Editing a nanobody against an octopus Mind bomb SH3 repeat protein

A methionine, one of three on a short helical stretch, lay in the middle of the site that this nanobody covered on the Mind bomb SH3 repeat domain-containing protein of Octopus. All complex structures here were predictions, and effects on binding were computed from them, not measured.

Target sequence, possibly a single domain: MGLIVSRRKFKEDELVKVNVDVDMLKMMQKGHGGWDPRMEDLIGQVGSVHGIYPSGDVVVEYREIRAYLTFNPDALTKVNQ

Starting nanobody: EVQLQESGGGLVQAGGSLRLSCAASGSISSDDLLGWYRQAPGKQREVVAVIVSVTSTLYVDSVKGRFTISRDNAKNTVYLQMNSLKPEDTAVYYCNVYDRRLNKILEWGKGTLVTVSS

Folding the sequences together gives this model.
Amino acid sequence: MGLIVSRRKFKEDELVKVNVDVDMLKMMQKGHGGWDPRMEDLIGQVGSVHGIYPSGDVVVEYREIRAYLTFNPDALTKVNQ
Amino acid sequence: EVQLQESGGGLVQAGGSLRLSCAASGSISSDDLLGWYRQAPGKQREVVAVIVSVTSTLYVDSVKGRFTISRDNAKNTVYLQMNSLKPEDTAVYYCNVYDRRLNKILEWGKGTLVTVSS
Repeated sequence: MGLIVSRRKFKEDELVKVNVDVDMLKMMQKGHGGWDPRMEDLIGQVGSVHGIYPSGDVVVEYREIRAYLTFNPDALTKVNQ
Repeated sequence: EVQLQESGGGLVQAGGSLRLSCAASGSISSDDLLGWYRQAPGKQREVVAVIVSVTSTLYVDSVKGRFTISRDNAKNTVYLQMNSLKPEDTAVYYCNVYDRRLNKILEWGKGTLVTVSS
């Protein structure tokens, strides 16, 4: 297919949020950065894209807790696109 | 408002197959997550299968290769095809819709019992 649709959803500094159920997130994180206990409380919270691995996994910055967390891109959506 | 109704459960011998259906009333967005969960007696509810997108579906390890989740948008229905059933698959099966804009489960179904005898 000559047109690549949605493969590169995110770019640096975009605002994103985790918007999946917690049990879905745990399953999605396997092989995509793994689970961090703080992630449950971050569901629905806005963070900014810090970087994107070649795999497509997204590093999100949460300034209020001074953390960088890696998410499966399937768990994220853009905020205010 | 969305309402969900599961069907297709029943008693089946080990090695058998069942197809669960989840009919939805009301609109389901293409961005919503559609999933099947199950709860066995005395256990916590677990995710079984999730449709994330047209190209991405996820399964719990214990059902990979045996269960298939699918969607028929014309019928507004989600299916779970369960093959090679084991007694360990005995549970009440629930479908749900997770609304990604609201960040919450929009609706749970009432559940359908699957019993797999040895």

Numbering runs sequentially along each chain, not by an antibody scheme. At the start, the nanobody's Leu33, Tyr37, Val47, Val50 and Leu58 covered the target's Met24, Met27 and Met28. Its CDR2 loop reached target Asp74, and CDR3 lay along the target loop from Asn19 to Asp21. Every edit was made in the nanobody, on the best design so far.

The first mutant changed tyrosine 98 to leucine in CDR3, and predicted binding was weaker. Tyr98 had rested against the target's Asn19, Val20 and Asp21 and hydrogen-bonded to the Val20 backbone. Leucine lacks both the ring and the hydroxyl, but the mutant could not be placed reliably, so its contacts were unknown. The starting design stayed.

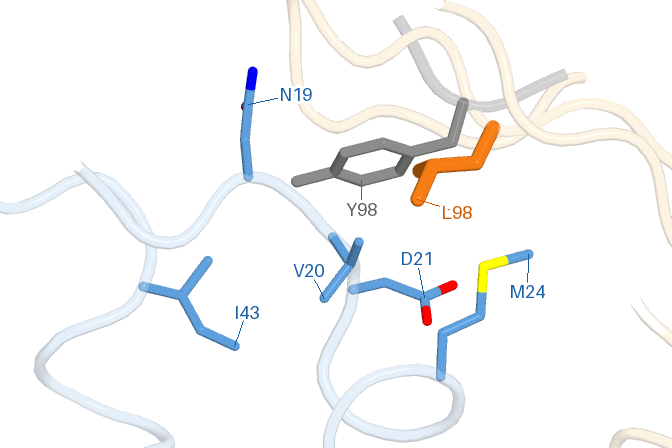
Tyrosine 98 to leucine near target Asn19, Val20 and Asp21, with the old side chain gray, the new one orange and the target blue. In every panel, a dashed line is a polar contact in that particular model; the text follows the consensus of the predictions, so the two can differ.

Threonine 55 to glycine in CDR2, with arginine 100 to glutamine and isoleucine 105 to threonine in CDR3, gave a predicted gain. Gln100 kept arginine's hydrogen bonds to the backbone of target Asn19 and Asp74, though not the one to the Asn19 side chain. Neither Gly55 nor Thr105 held a steady contact. Elsewhere, Tyr98 and Asn103 gained hydrogen bonds to the target loop's backbone, while Ser56 lost its bond to Asp74. No single edit could be credited, and all three were carried forward.

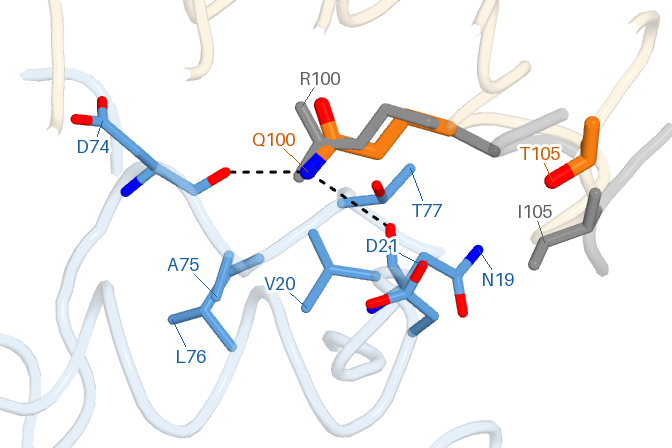
Arginine 100 to glutamine and isoleucine 105 to threonine, with target Asn19, Asp21 and Asp74.

A mutant combining leucine 33 to phenylalanine in CDR1 with leucine 58 to isoleucine and tyrosine 59 to asparagine in CDR2 was predicted to bind far more weakly. The leucines had covered the target's methionines, while Tyr59 only grazed Met27. Reshaping that cover may have spoiled the fit, but there was no dependable model to show it. The edits were dropped.

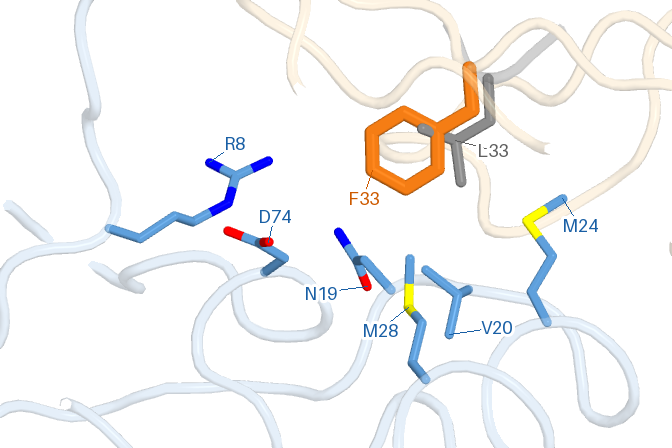
Leucine 33 to phenylalanine, with target Val20, Met24 and Met28.

With leucine 58 to tyrosine alone, predicted binding was much stronger. Leucine had touched only the target's Met27 and Met28. Tyrosine kept those contacts and extended to Asn72 and Asp74, hydrogen-bonding to both. It probably suited this boundary between greasy and polar surface because its ring could lie on the methionines while its hydroxyl met polar partners. This became the best design so far.

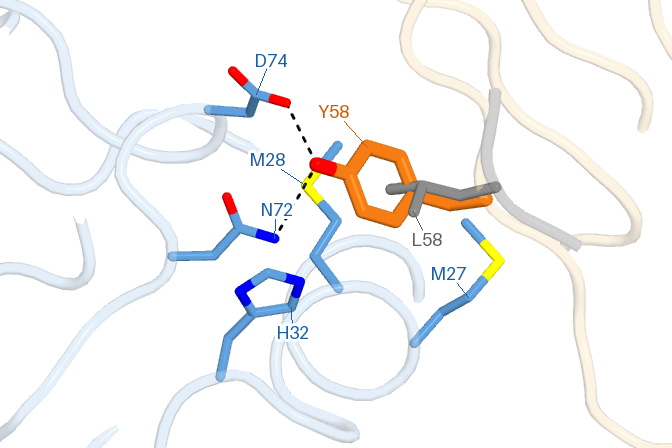
Leucine 58 to tyrosine, with target Met27, Met28, Asn72 and Asp74.

Arginine 101 to leucine in CDR3 left predicted binding about the same. Arginine had only brushed target Asn19. Leu101 hydrogen-bonded to it through its own backbone, which needs no particular side chain. The edit was not kept.

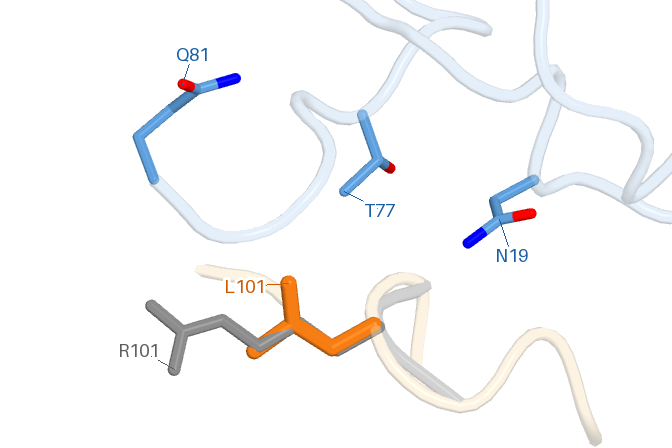
Arginine 101 to leucine, with target Asn19 and Thr77.

Changing tyrosine 58 to valine caused a large predicted loss. Valine still touched the target's Met27 and Met28 but could neither reach nor hydrogen-bond to Asn72 and Asp74. Hydrophobic contact alone seemed a poor substitute, and Tyr58 stayed.

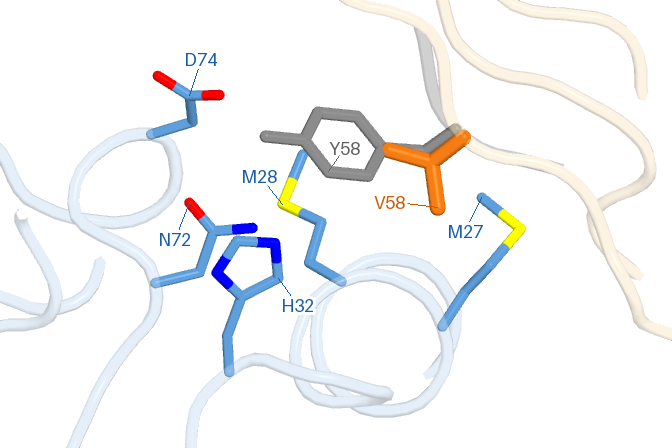
Tyrosine 58 to valine, with target Met27, Met28, Asn72 and Asp74.

Tyrosine 59 to glycine, tyrosine 98 to arginine and arginine 101 to valine were together predicted to be very harmful. Position 59 remained marginal, and Val101 made the same backbone bond as Leu101. Arg98 touched the target's Asp21 and Met24 but lost Val20 and the hydrogen bond to the Asp21 backbone, and formed no salt bridge in exchange. That made it the likeliest cause, though it was not isolated. The mutant was set aside.

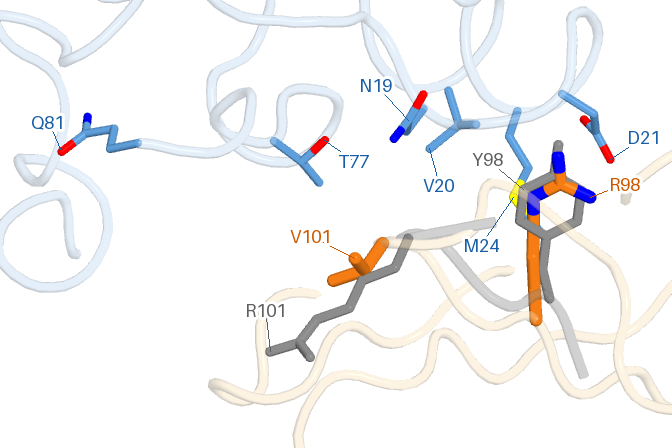
Tyrosine 98 to arginine and arginine 101 to valine, with target Asn19, Val20, Asp21 and Met24.

The mutant carrying serine 56 to arginine in CDR2 was predicted to bind more tightly. Serine had by then only skimmed target Asp74, whereas the long, positively charged arginine formed a salt bridge with it, the probable source of the gain. Nearby, Leu33 gained contact with target Met24 as Tyr37 lost it. Arg56 joined the best design so far.

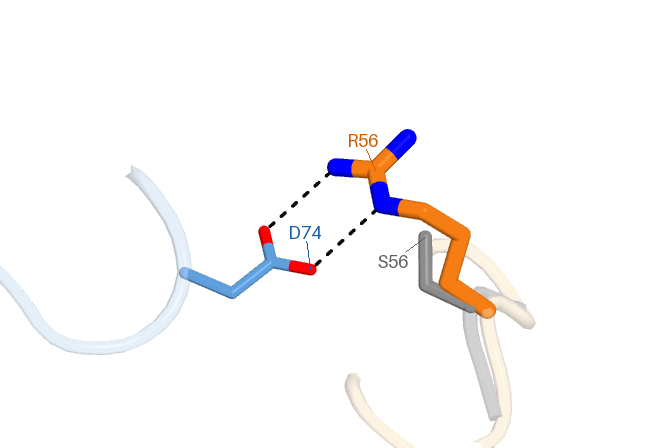
Serine 56 to arginine, with target Asp74.

Asparagine 103 to arginine in CDR3 weakened predicted binding. Arginine still lay against target Asn19 and reached Gly44, but it gave up asparagine's hydrogen bond to the Val20 backbone. Leu33 and Tyr98 also lost some packing. A short amide apparently fitted this loop better, and Asn103 was retained.

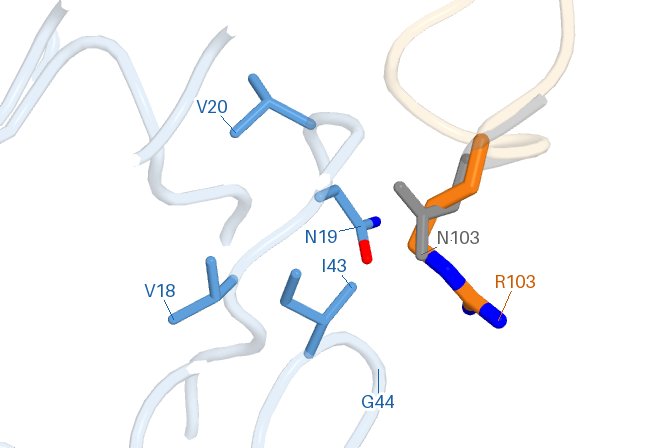
Asparagine 103 to arginine, with target Asn19, Val20 and Gly44.

Predicted binding fell sharply with valine 52 to glycine in CDR2, tyrosine 58 to glycine and asparagine 103 to lysine. The glycines removed side chains that had rested on target Asp74, and lysine replaced the amide bonded to Val20. The complex was too uncertain to show new contacts or apportion blame, and none of the edits was kept.

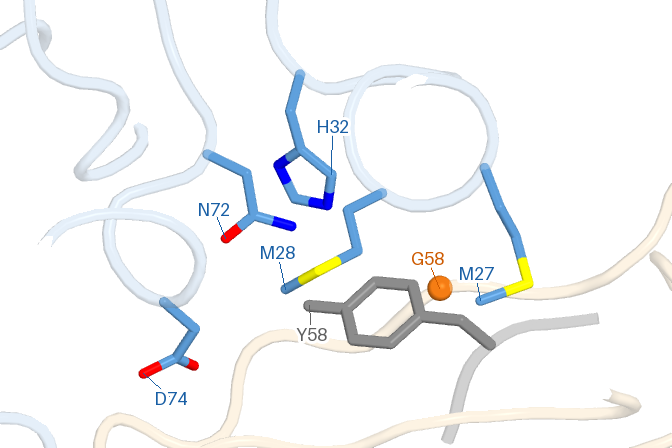
Tyrosine 58 to glycine, with target Met27, Met28, Asn72 and Asp74.

Leucine 33 to phenylalanine, arginine 56 to tyrosine and tyrosine 59 to leucine also produced a large predicted loss. Phe33 touched the target's Val20 and Met28 instead of Met24. Tyr56 lay against target Arg7, and the salt bridge to Asp74 was gone, as was Val52's contact there. Leu59 stayed peripheral. Either the lost charge pair or the bulkier ring at position 33 could have been responsible, and the mutant was discarded.

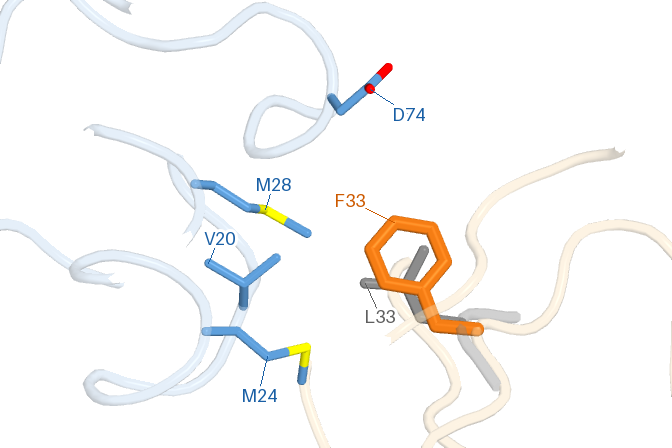
Leucine 33 to phenylalanine, with target Val20, Met24 and Met28.

Lysine 104 to arginine in CDR3 was predicted to be harmless but no help. The charge was preserved, and neither side chain made lasting contact with the target. Lys104 stayed.

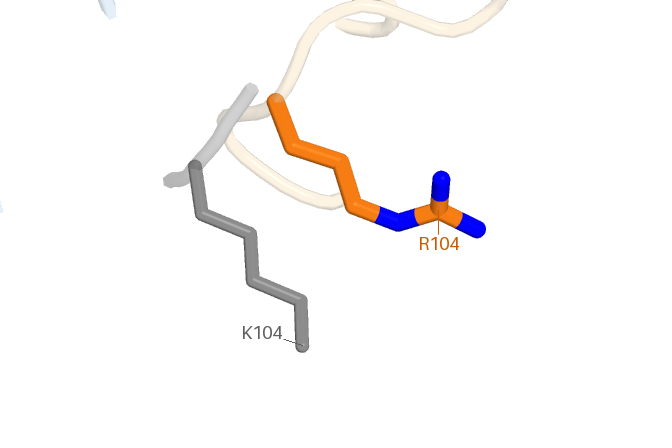
Lysine 104 to arginine, with no target residue near enough to draw.

With tyrosine 58 to phenylalanine, glutamine 100 to glutamate and asparagine 103 to threonine, predicted binding was far weaker. No trustworthy arrangement emerged, so only chemistry offered reasons. Phenylalanine lacks the hydroxyl for the target's Asn72 and Asp74, glutamate cannot donate hydrogen bonds to backbone oxygens as glutamine can, and threonine might not reach Val20. All three were rejected.

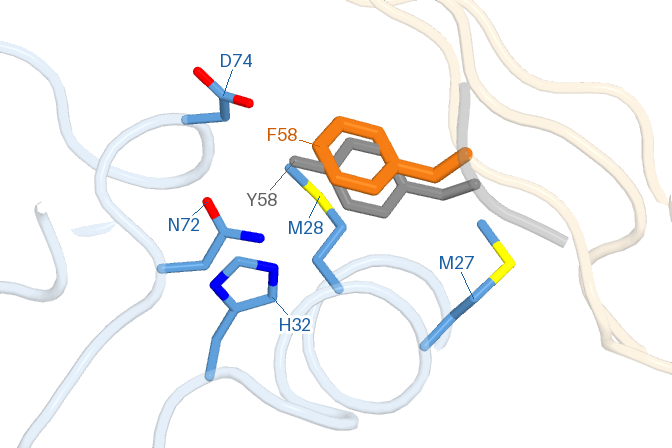
Tyrosine 58 to phenylalanine, with target Met27, Met28, Asn72 and Asp74.

Aspartate 32 to asparagine in CDR1 made no clear predicted difference. Neither residue engaged the target steadily. Gln100 gained a backbone hydrogen bond to target Thr77, while Tyr98 lost its bond to Asp21, shifts that may have offset each other. The edit was not adopted.

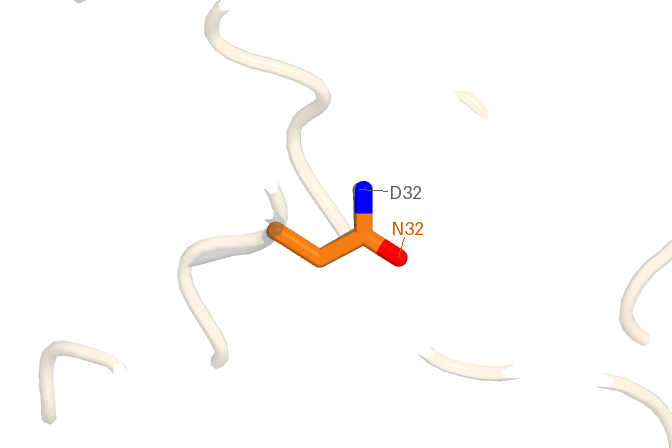
Aspartate 32 to asparagine, with no target residue within drawing range.

Leucine 33 to isoleucine, valine 50 to phenylalanine in CDR2 and glutamine 100 to arginine made a mutant predicted to bind more weakly. Ile33 added contact with target Val20, and Phe50 with Met28. Arg100 bonded to the Asn19 side chain, but its own backbone no longer bonded to that residue, and Val52 left Asp74. The added contacts did not explain the loss, although crowding over the methionines was possible. The best design so far stood.

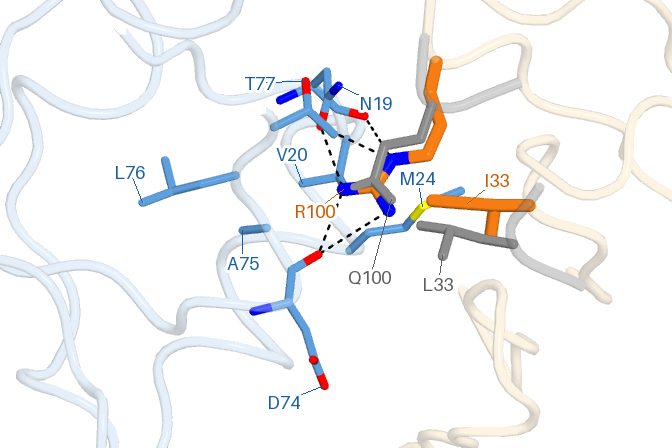
Glutamine 100 to arginine and leucine 33 to isoleucine, with target Asn19, Val20, Met24 and Asp74.

Tyrosine 98 to asparagine was predicted to be very harmful. Tyrosine had spanned the target's Val20, Asp21 and Met24, but the small amide touched only Val20. Gln100 and Asn103 also lost hydrogen bonds to the target backbone, suggesting that the ring helped position its CDR3 neighbours. The edit was dropped.

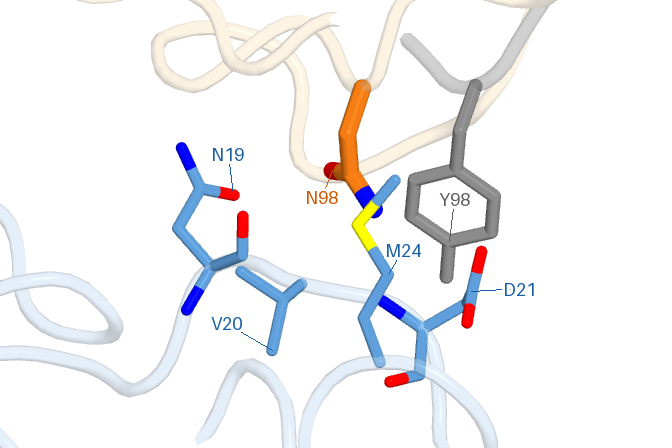
Tyrosine 98 to asparagine, with target Val20, Asp21 and Met24.

Tyrosine 98 to valine likewise brought a large predicted loss. The short hydrophobic side chain merely grazed target Asn19, and Gln100 lost its bonds to the Asn19 and Asp74 backbone. Valine was presumably too small to bridge the loop and helix, so Tyr98 remained.

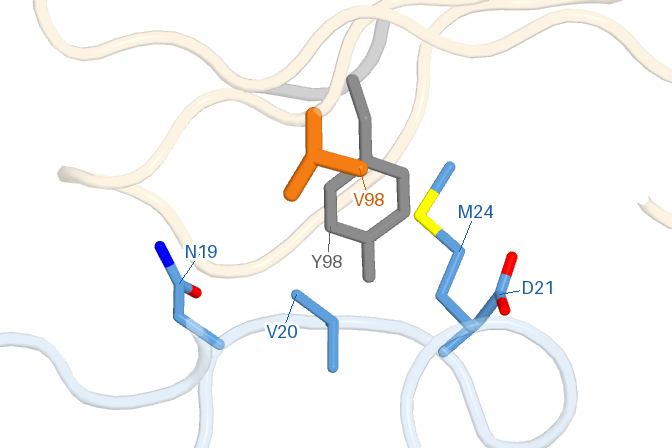
Tyrosine 98 to valine, with target Asn19, Val20, Asp21 and Met24.

Predicted binding was much weaker for tyrosine 58 to phenylalanine, tyrosine 59 to phenylalanine and tyrosine 98 to isoleucine. Tyr58 and Tyr98 had both hydrogen-bonded to the target, which their replacements' side chains cannot do. Without a credible model or separate edits, the cost of losing the Tyr58 hydroxyl alone stayed unknown. The mutant was not kept.

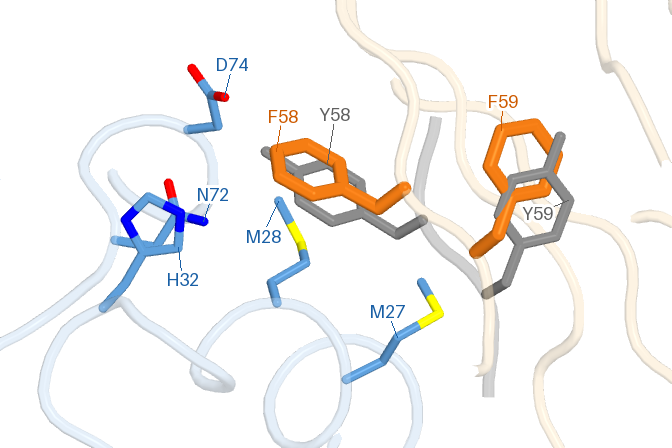
Tyrosines 58 and 59 to phenylalanine, with target Met27, Met28, Asn72 and Asp74.

Tyrosine 98 to lysine greatly weakened predicted binding. Lysine lay against target Asn19 instead of pairing with Asp21, and the framework's Tyr37 lost its hydrogen bond to that aspartate. Length and charge apparently could not replace a flat ring with a polar tip, and the edit was rejected.

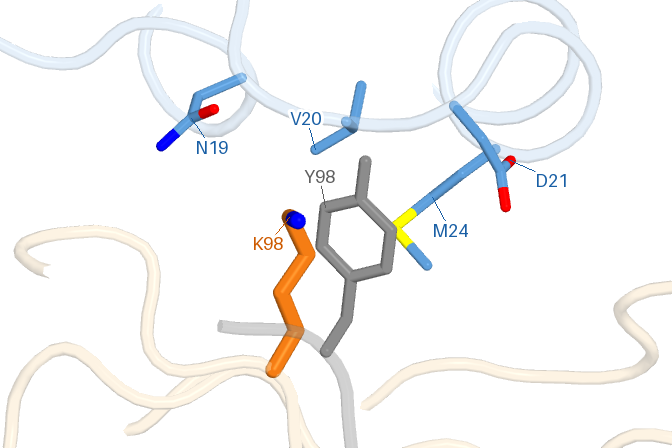
Tyrosine 98 to lysine, with target Asn19, Val20, Asp21 and Met24.

The best design overall carried threonine 55 to glycine, serine 56 to arginine, leucine 58 to tyrosine, arginine 100 to glutamine and isoleucine 105 to threonine. It was predicted to bind far more tightly than the start, with a confidently modelled interface.

Final nanobody: EVQLQESGGGLVQAGGSLRLSCAASGSISSDDLLGWYRQAPGKQREVVAVIVSVGRTYYVDSVKGRFTISRDNAKNTVYLQMNSLKPEDTAVYYCNVYDQRLNKTLEWGKGTLVTVSS

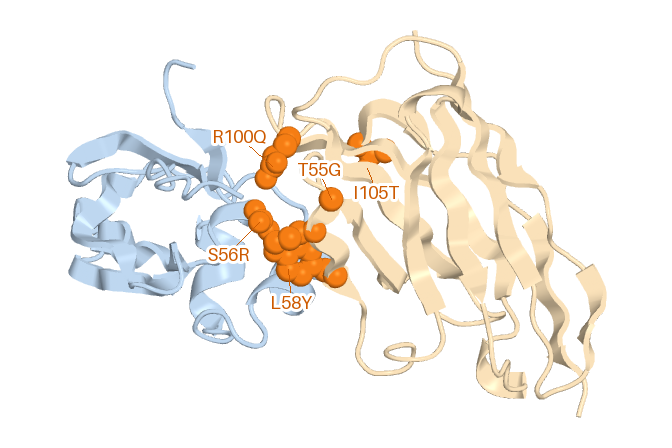
The final complex, with the target pale blue, the nanobody pale orange and the changed side chains as orange spheres.

The predictions favored a binder anchored by two tyrosines. Tyr58 joined the target's Met27 and Met28 to Asn72 and Asp74, and Tyr98 spanned Val20, Asp21 and Met24. They also favored arginine at position 56 to pair with Asp74, and neutral amides against the target backbone at 103 and, less certainly, 100. Around these, Leu33, Val47 and Val50 covered the methionine helix and Val52 rested on Asp74, while the framework's Tyr37 hydrogen-bonded to target Asp21 and Asp61 paired with target Lys30.

The changes to avoid, by these predictions, were replacing either anchoring tyrosine, even with a positive residue near Asp21, and putting a long basic side chain at 103. Larger rings at 33 and 50 appeared only in weaker combined mutants, so they were suspect without being singled out. The single edits at 32, 101 and 104 offered no predicted gain.